# Reading the interface of a minibinder against a DUF488 protein

The starting design is a helical minibinder of 72 residues that lays its second and third helices against a loop-rich, positively charged surface of its target, the DUF488 domain-containing protein from Auritidibacter ignavus. All structures and outcomes described here are computed, and none has been measured.

Target sequence: MLHSDHGVVGLGYQGLSLDEYVSRVVDAGADIVVDVRLNAISRKPGFSKTRLSAALGHAGVQYEHFRMLGNPKDNRQGFWNPDSFEGVQSRRHFANLLRQDEPWQAVRLIADLARERKVVLLCFEACEEHCHRSIILKSVQELLEGASVISC

Starting design: QPYPSPRAAAEALVRRALAEKRPRNIDELIDAVLDFLEEDPERYGAEEYRDEIEVALEEILEEEREAFEAAQ

The two are predicted to dock like this:
């Protein structure tokens, strides 16, 4: 299906104005944006929680901040070099953090939302492979394919 | 001691960042504020009031952005 009225995708705001980001979210058919940043404060004007949430709301898109899915500051540098040893270690570390109780409950909730709604994961990086959202997306999509997991 | 409100905690974070890091621009101020908040969230009450602190920070940091731009 070229487009669907449910599921999960990622969209980073690097290089986009607030209006451009909201337009892309609407064009994706999103029902909800889930902000996976550790902090919902941004150097980029318009992307701190209050203005971002208001702009999305005016476009009919719900906003939630799941900070438990954030990447610790000291684990971000390796994501910029995905093929390096540091990059592999940073991804492994985030994957381990994601399996803790609270983050994993958030992953399950996103999967549940995505069964019936279009969910967009928000963080900064334009390139998904340079962002921890890629790991969250992978985990959510594995749960959405959950028939293989349930079958044991 | 805990701050009397989330707004007071946000003001304290910004004052501390200005005093201790002497940021040259808004980006450095925002970085310092977030570093202090994540260094010791309990000091500022972020375990209970993070959303309210972040809303207050957003307002204060916009005022500071204007001040930095005016001094440019």
């Amino acid at each position: 299906m070229l487009h669907s009225d449910h599921g999960v995708v990622g969209l980073g705001y690097q290089g986009l104005s607030l209006d451009e980001y909201v337009s892309r979210v609407v064009d994706a058919g999103a029902d909800i944006v889930v902000d996976v940043r550790l902090n919902a404060i941004s150097r980029k004007p318009g992307f701190s929680k209050t203005r971002l949430s208001a702009a999305l709301g005016h476009a009919g898109v719900q906003y939630e901040h799941f900070r438990m899915l954030g990447n610790p500051k000291d684990n971000r540098q390796g994501f910029w070099n995905p093929d390096s040893f540091e990059g592999v270690q940073s991804r492994r570390h985030f994957a381990n953090l994601l399996r803790q109780d609270e983050p994993w409950q958030a992953v399950r909730l996103i999967a549940d939302l995505a069964r019936e709604r279009k969910v967009v994961l928000l963080c900064f990086e334009a390139c998904e492979e340079h962002c921890h959202r890629s790991i969250i997306l992978k985990s959510v999509q594995e749960l959405l394919e959950g028939a293989s997991v349930i079958s044991c | 001691q805990p701050y009397p409100s989330p707004r007071a905690a946000a003001e304290a974070l910004v004052r501390r960042a200005l005093a201790e890091k002497r940021p040259r621009n808004i980006d450095e101020l925002i970085d310092a504020v977030l570093d202090f908040l994540e260094e010791d969230p309990e000091r500022y009450g972020a375990e209970e009031y993070r959303d309210e602190i972040e809303v207050a920070l957003e307002e204060i940091l916009e005022e500071e952005r204007e001040a930095f731009e005016a001094a440019q």

From the binder's second helix, Asp27 rests against target Arg43, Asp31 forms a salt bridge with the same arginine, and Asp35 pairs with target Lys73. Binder Leu34 covers target Asn39 and Ile41, while binder Glu38 hydrogen-bonds to that asparagine.

From the third helix, Arg50 lies beside target Arg67, Asp51 pairs with target Lys49, and Glu54 touches target Ile41. Further along, binder Glu58 settles against target Ser48 and Thr50, and binder Arg65 meets target Pro45. Each new design is compared with the working design, the best up to that point.

## Glu38→Leu

With Glu38→Leu, predicted binding is weaker. The glutamate hydrogen-bonds to target Asn39, which leucine's hydrocarbon side chain cannot do. The variant has no reliable placement, so the need for a polar group here is an inference from the old contact.

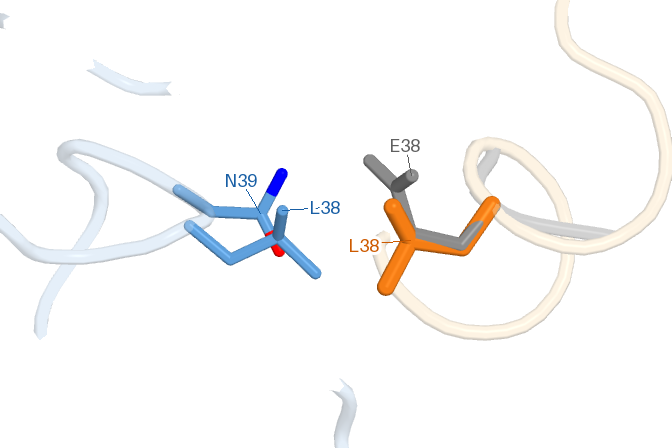
Glu38→Leu is overlaid on the earlier pose, with the old side chain in gray, the new one in orange and target Leu38 and Asn39 in blue. In every panel, a dashed line is a polar contact in that particular model; the text counts only contacts that most of the models share.

## Asp27→Tyr + Glu54→Met + Glu58→Asn

Asp27→Tyr + Glu54→Met + Glu58→Asn produces a large predicted loss. Three acids leave a face that meets a basic target, and no trustworthy arrangement emerges. Glu58 normally hydrogen-bonds to the side chain of target Thr50 and the backbone of Thr50 and Arg51. Asparagine may be too short for that, though the other replacements could matter as much.

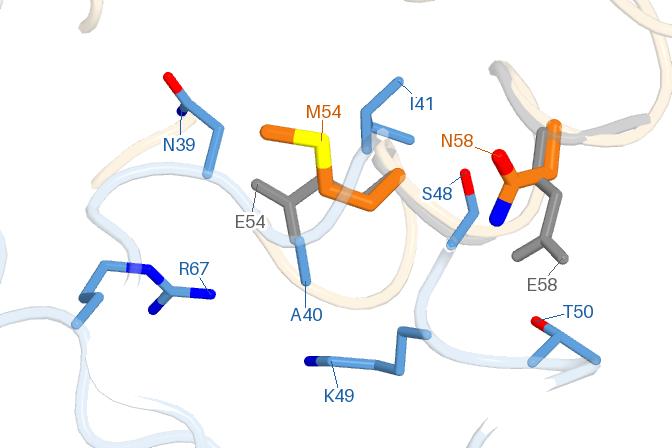
Glu58→Asn and Glu54→Met are laid onto the earlier pose near target Asn39, Ile41, Thr50 and Arg67.

## Leu34→Asn + Glu38→Gln + Glu58→Met

The modelled interface deteriorates sharply with Leu34→Asn + Glu38→Gln + Glu58→Met. Asparagine puts a polar amide where leucine covers target Ile41, and methionine has no oxygens to take over the hydrogen bonds of Glu58. Glutamine at binder position 38 keeps the shape but drops the charge. The docking is uncertain, and these effects cannot be separated.

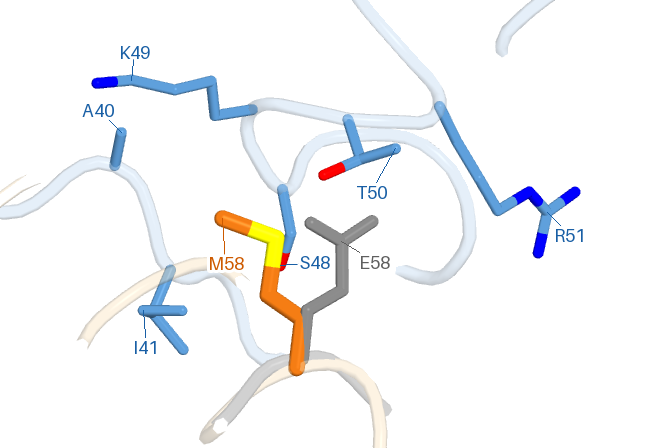
Glu58→Met is superimposed on the earlier pose beside target Ser48, Lys49, Thr50 and Arg51.

## Asp27→Pro + Leu57→Phe + Glu58→Arg

Predicted binding weakens after Asp27→Pro + Leu57→Phe + Glu58→Arg. Proline can disturb a helix, and phenylalanine adds bulk where leucine only grazes target Ile41. Arginine substitutes a positive hydrogen-bond donor for an acceptor near target Arg51. Any of these could contribute, and no dependable pose is available to decide among them.

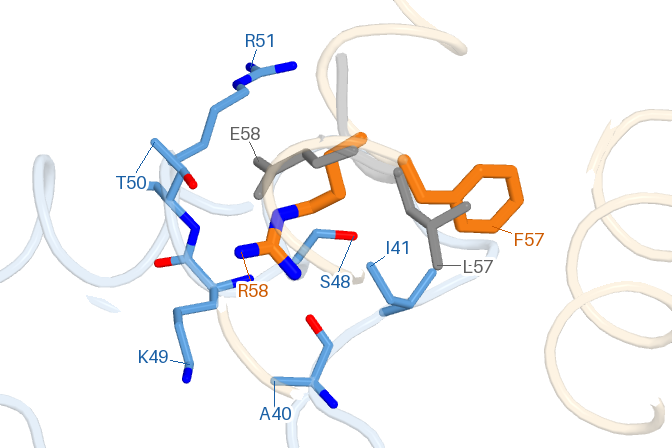
Glu58→Arg and Leu57→Phe appear on the earlier pose with target Ile41, Ser48, Thr50 and Arg51.

## Glu58→Asp

Glu58→Asp alone gives a predicted loss. The charge is unchanged, but the side chain is one methylene shorter, and the binder no longer docks convincingly. Target Thr50 and Arg51 sit at the start of a helix, where exposed backbone NH groups welcome a carboxylate. Glutamate probably has the reach to cap that helix, while aspartate falls short.

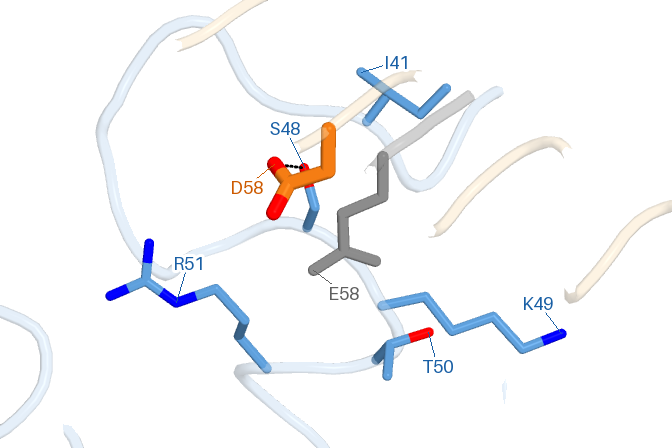
Glu58→Asp is shown with target Ser48, Lys49, Thr50 and Arg51.

## Arg50→Val

Arg50→Val makes predicted binding stronger. The binder's arginine holds its positive charge close to target Arg67, whereas valine keeps the contact with a small, neutral side chain. Binder Glu54 also gains contact with target Asn39 and a hydrogen bond to the backbone of target Ala40. Uncharged packing here plausibly relieves repulsion and lets the neighbouring acid settle. This becomes the working design.

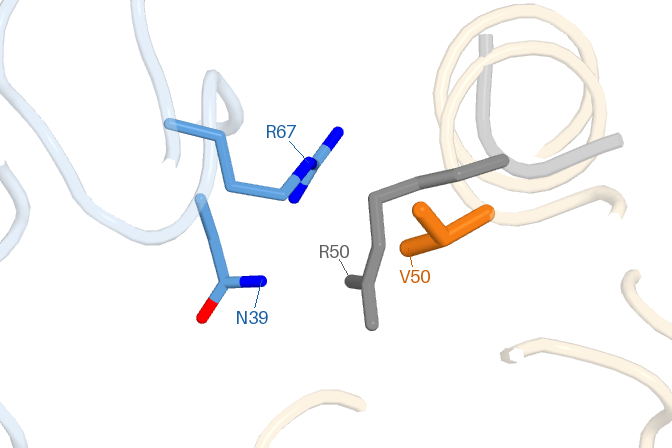
Arg50→Val is shown with target Asn39 and Arg67.

## Asp27→Glu + Leu34→Ile + Arg65→Leu

A large predicted loss follows Asp27→Glu + Leu34→Ile + Arg65→Leu. Glu27 still lies against target Arg43, but the branched Ile34 only brushes target Asn39 and loses Ile41. Leu65 gives up both the arginine's contact with target Pro45 and its hydrogen bond to the Arg43 backbone.

Elsewhere, binder Glu38 regains its bond to target Asn39, and binder Glu62 pairs with target Arg51. These additions apparently do not make up for what is lost.

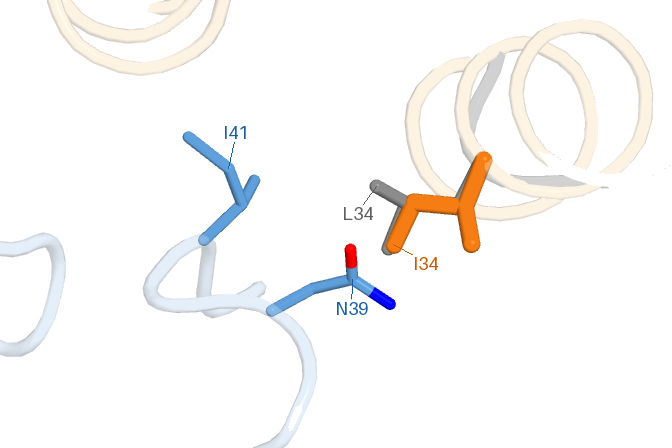
Leu34→Ile is shown against target Asn39 and Ile41.

## Leu34→Asp

On its own, Leu34→Asp leaves predicted binding much weaker. Leucine provides a nonpolar cover for target Asn39 and Ile41, and with aspartate the complex has no well-defined arrangement. The likely cost is lost packing together with a charge pressed against isoleucine, even though the surrounding surface is basic.

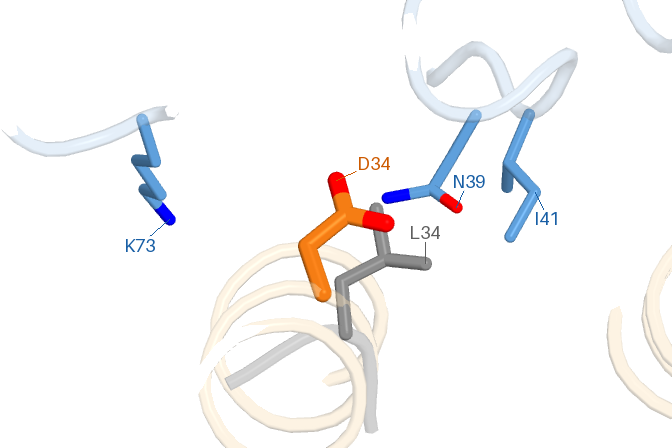
Leu34→Asp is shown near target Asn39, Ile41 and Lys73.

## Asp31→Glu + Asp51→Ile + Glu54→Asn

With Asp31→Glu + Asp51→Ile + Glu54→Asn, the modelled interface deteriorates severely. In the working design, Asp51 bridges target Lys49 and Arg67. Glu54 also pairs with Arg67, hydrogen-bonds to target Asn39 and the Ala40 backbone, and touches Ile41. Neutralising both acids probably undoes this network, although the longer Glu31 might also fit target Arg43 less well. The new contacts cannot be read reliably.

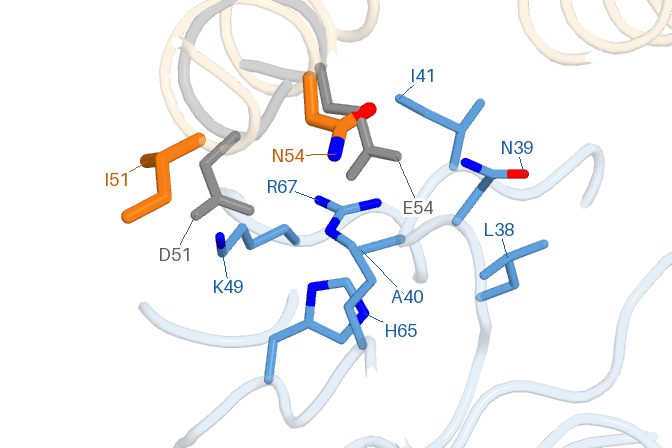
Glu54→Asn and Asp51→Ile are placed on the earlier pose near target Asn39, Ala40, Lys49 and Arg67.

## Leu57→Gln + Glu58→Ile + Arg65→Tyr

Leu57→Gln + Glu58→Ile + Arg65→Tyr brings a steep predicted loss. Isoleucine cannot cap the target helix at Thr50, tyrosine is a poor mimic of the arginine that reaches the target Arg43 backbone, and glutamine makes the edge near target Ile41 more polar. The placement is doubtful, and no single replacement can be blamed.

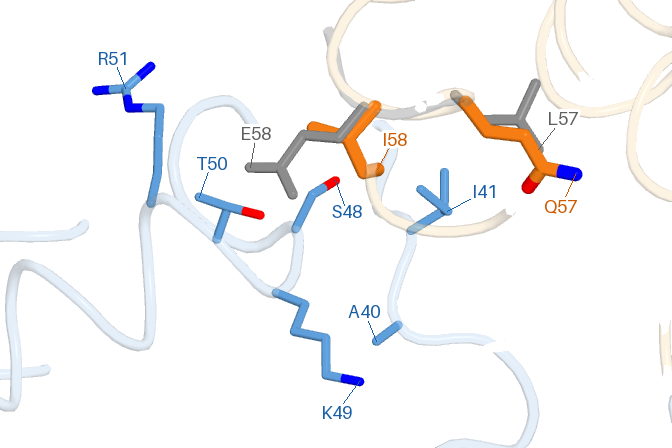
Glu58→Ile and Leu57→Gln are overlaid on the earlier pose beside target Ile41, Ser48, Thr50 and Arg51.

## Val50→Glu + Asp51→Ile + Arg65→Glu

Predicted binding is far weaker with Val50→Glu + Asp51→Ile + Arg65→Glu. In effect, the acid facing target Arg67 moves back one position, removing Asp51's salt bridges and the neutral valine together. Glu65, meanwhile, cannot donate a hydrogen bond to the target backbone as arginine does. No credible pose shows which change matters most.

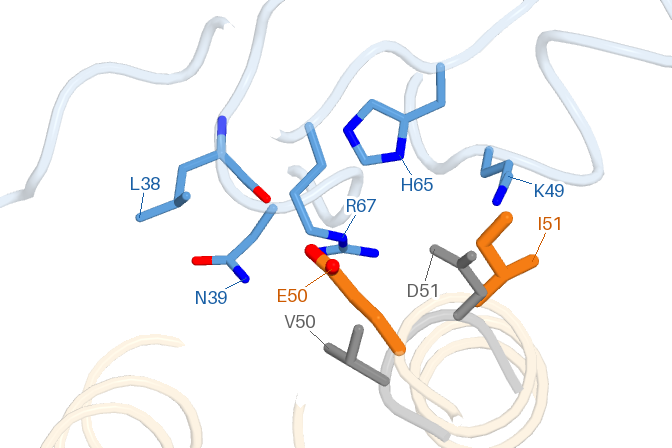
Val50→Glu and Asp51→Ile are set on the earlier pose with target Asn39, Lys49 and Arg67.

## Glu28→Leu + Glu38→Asn + Ala67→Leu

Glu28→Leu + Glu38→Asn + Ala67→Leu produces a large predicted gain. Binder Glu38 leans on target Lys73 in the Val50 background, whereas the shorter Asn38 hydrogen-bonds to target Asn39, a natural pairing of amides. Neither new leucine makes lasting contact with the target, and binder Asp51 loses its salt bridge to target Lys49.

Asn38 is the obvious candidate, but the leucines could help by supporting the binder's helices, so the credit stays shared. All three replacements enter the working design.

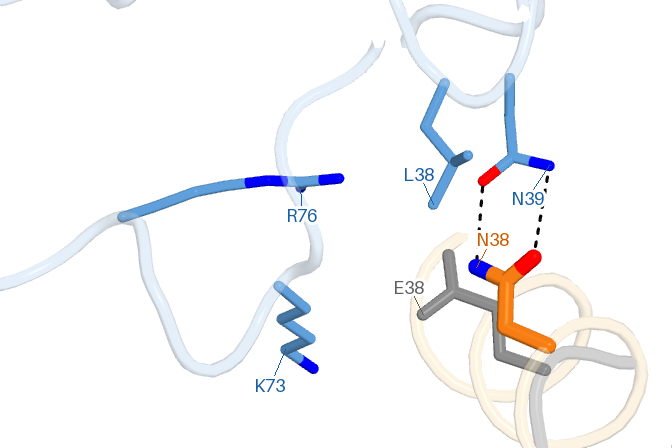
Glu38→Asn is shown with target Leu38, Asn39, Lys73 and Arg76.

## Asp35→Glu + Glu54→Gln + Glu62→Ile

The modelled interface deteriorates greatly with Asp35→Glu + Glu54→Gln + Glu62→Ile, and the binder's position becomes uncertain. Glutamine matches Glu54 in length but cannot form its salt bridge with target Arg67. Glu35 lengthens the partner of target Lys73, and Ile62 removes an acid that only skims target Arg51. The lost charge at binder position 54 is a plausible cause, though it is not isolated.

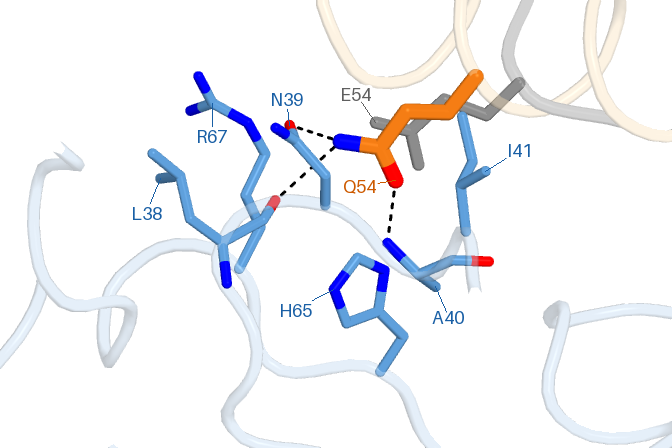
Glu54→Gln is shown among target Asn39, Ala40, Ile41 and Arg67.

## Asn25→Ser + Asp40→Glu + Glu42→Ala

For Asn25→Ser + Asp40→Glu + Glu42→Ala, predicted binding is stronger. All three positions lie in binder loops and have no persistent contact with the target before or after, so the contacts do not explain the gain. An effect on how the helices are held is possible. The set is carried into the working design.

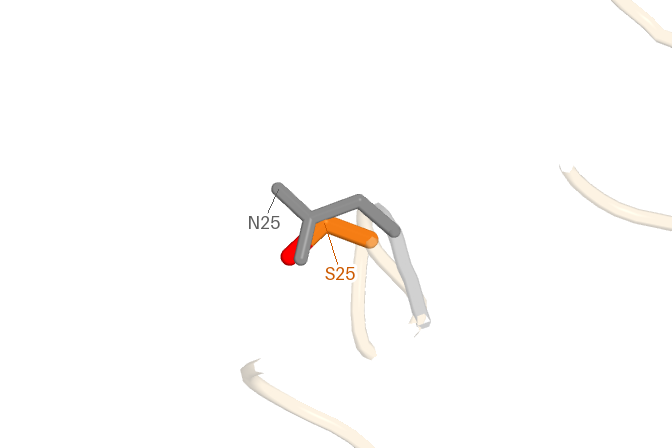
Asn25→Ser is shown with no target residue near enough to be drawn.

## Asp35→Gly

Asp35→Gly results in a predicted loss. The aspartate forms a salt bridge with target Lys73, and glycine makes no lasting contact in its place. That ion pair probably helps secure the binder's second helix, which the flexible glycine may also loosen.

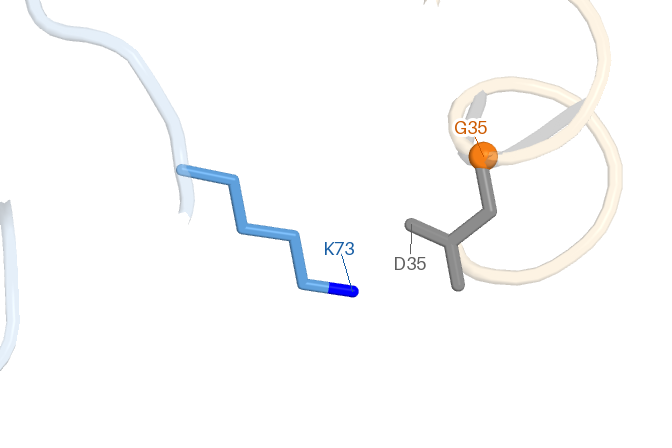
Asp35→Gly is shown with target Lys73.

## Val50→Glu

Val50→Glu by itself makes predicted binding much weaker. Glutamate keeps the contact with target Arg67, adds a salt bridge to it and hydrogen-bonds to target Asn39, while binder Asp51 recovers its pairing with target Lys49. These contacts do not account for the loss. One possibility is that another carboxylate beside Asp51 and Glu54 costs more in repulsion and desolvation than it returns.

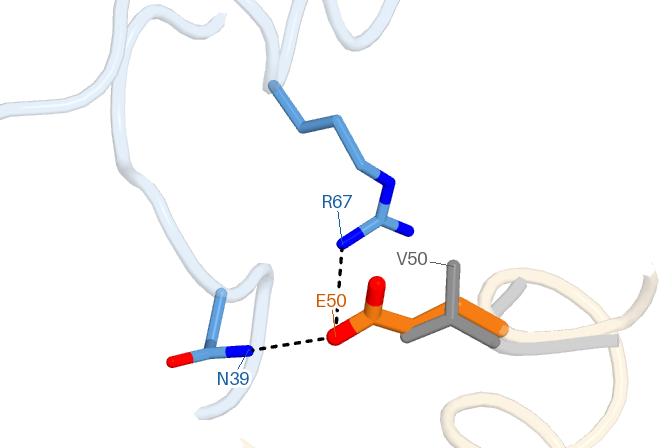
Val50→Glu is shown with target Asn39 and Arg67.

## The final design

The best design overall carries Asn25→Ser + Glu28→Leu + Glu38→Asn + Asp40→Glu + Glu42→Ala + Arg50→Val + Ala67→Leu. Its predicted binding is far stronger than that of the starting design, and its interface is modelled with confidence.

Final design: QPYPSPRAAAEALVRRALAEKRPRSIDLLIDAVLDFLNEEPARYGAEEYVDEIEVALEEILEEERELFEAAQ

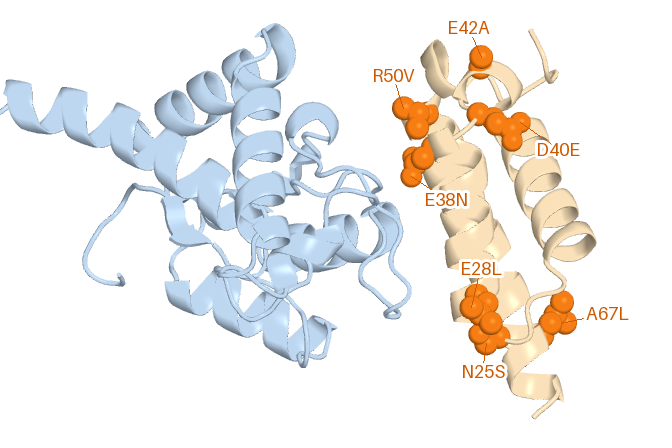
The whole final complex is shown with the target in pale blue, the binder in pale orange and the side chains that differ from the start as orange spheres.

## What this target wants

The predictions favor a nonpolar contact surrounded by precisely placed acids. On the binder's second helix, that means leucine at 34 over target Asn39 and Ile41, and aspartate at 35 for target Lys73. Asp31 pairs with target Arg43, with Asp27 and Ile30 alongside. Binder position 38 appears to suit a polar partner for target Asn39, with asparagine in the best combination.

On the third helix, the predictions favor a full-length glutamate at 58 to cap the target helix, and a small, neutral residue such as valine at 50. Asp51 and Glu54 engage target Arg67, with Glu54 also bonding to target Asn39 and Ala40, while Arg65 holds the target loop at Arg43 and Pro45. Support for these last three comes only from their contacts and from combined replacements.

The models argue against putting an acid at binder position 34, shortening Glu58, removing Asp35, or placing either charge at position 50. Even on this basic surface, an extra salt bridge does not guarantee stronger predicted binding.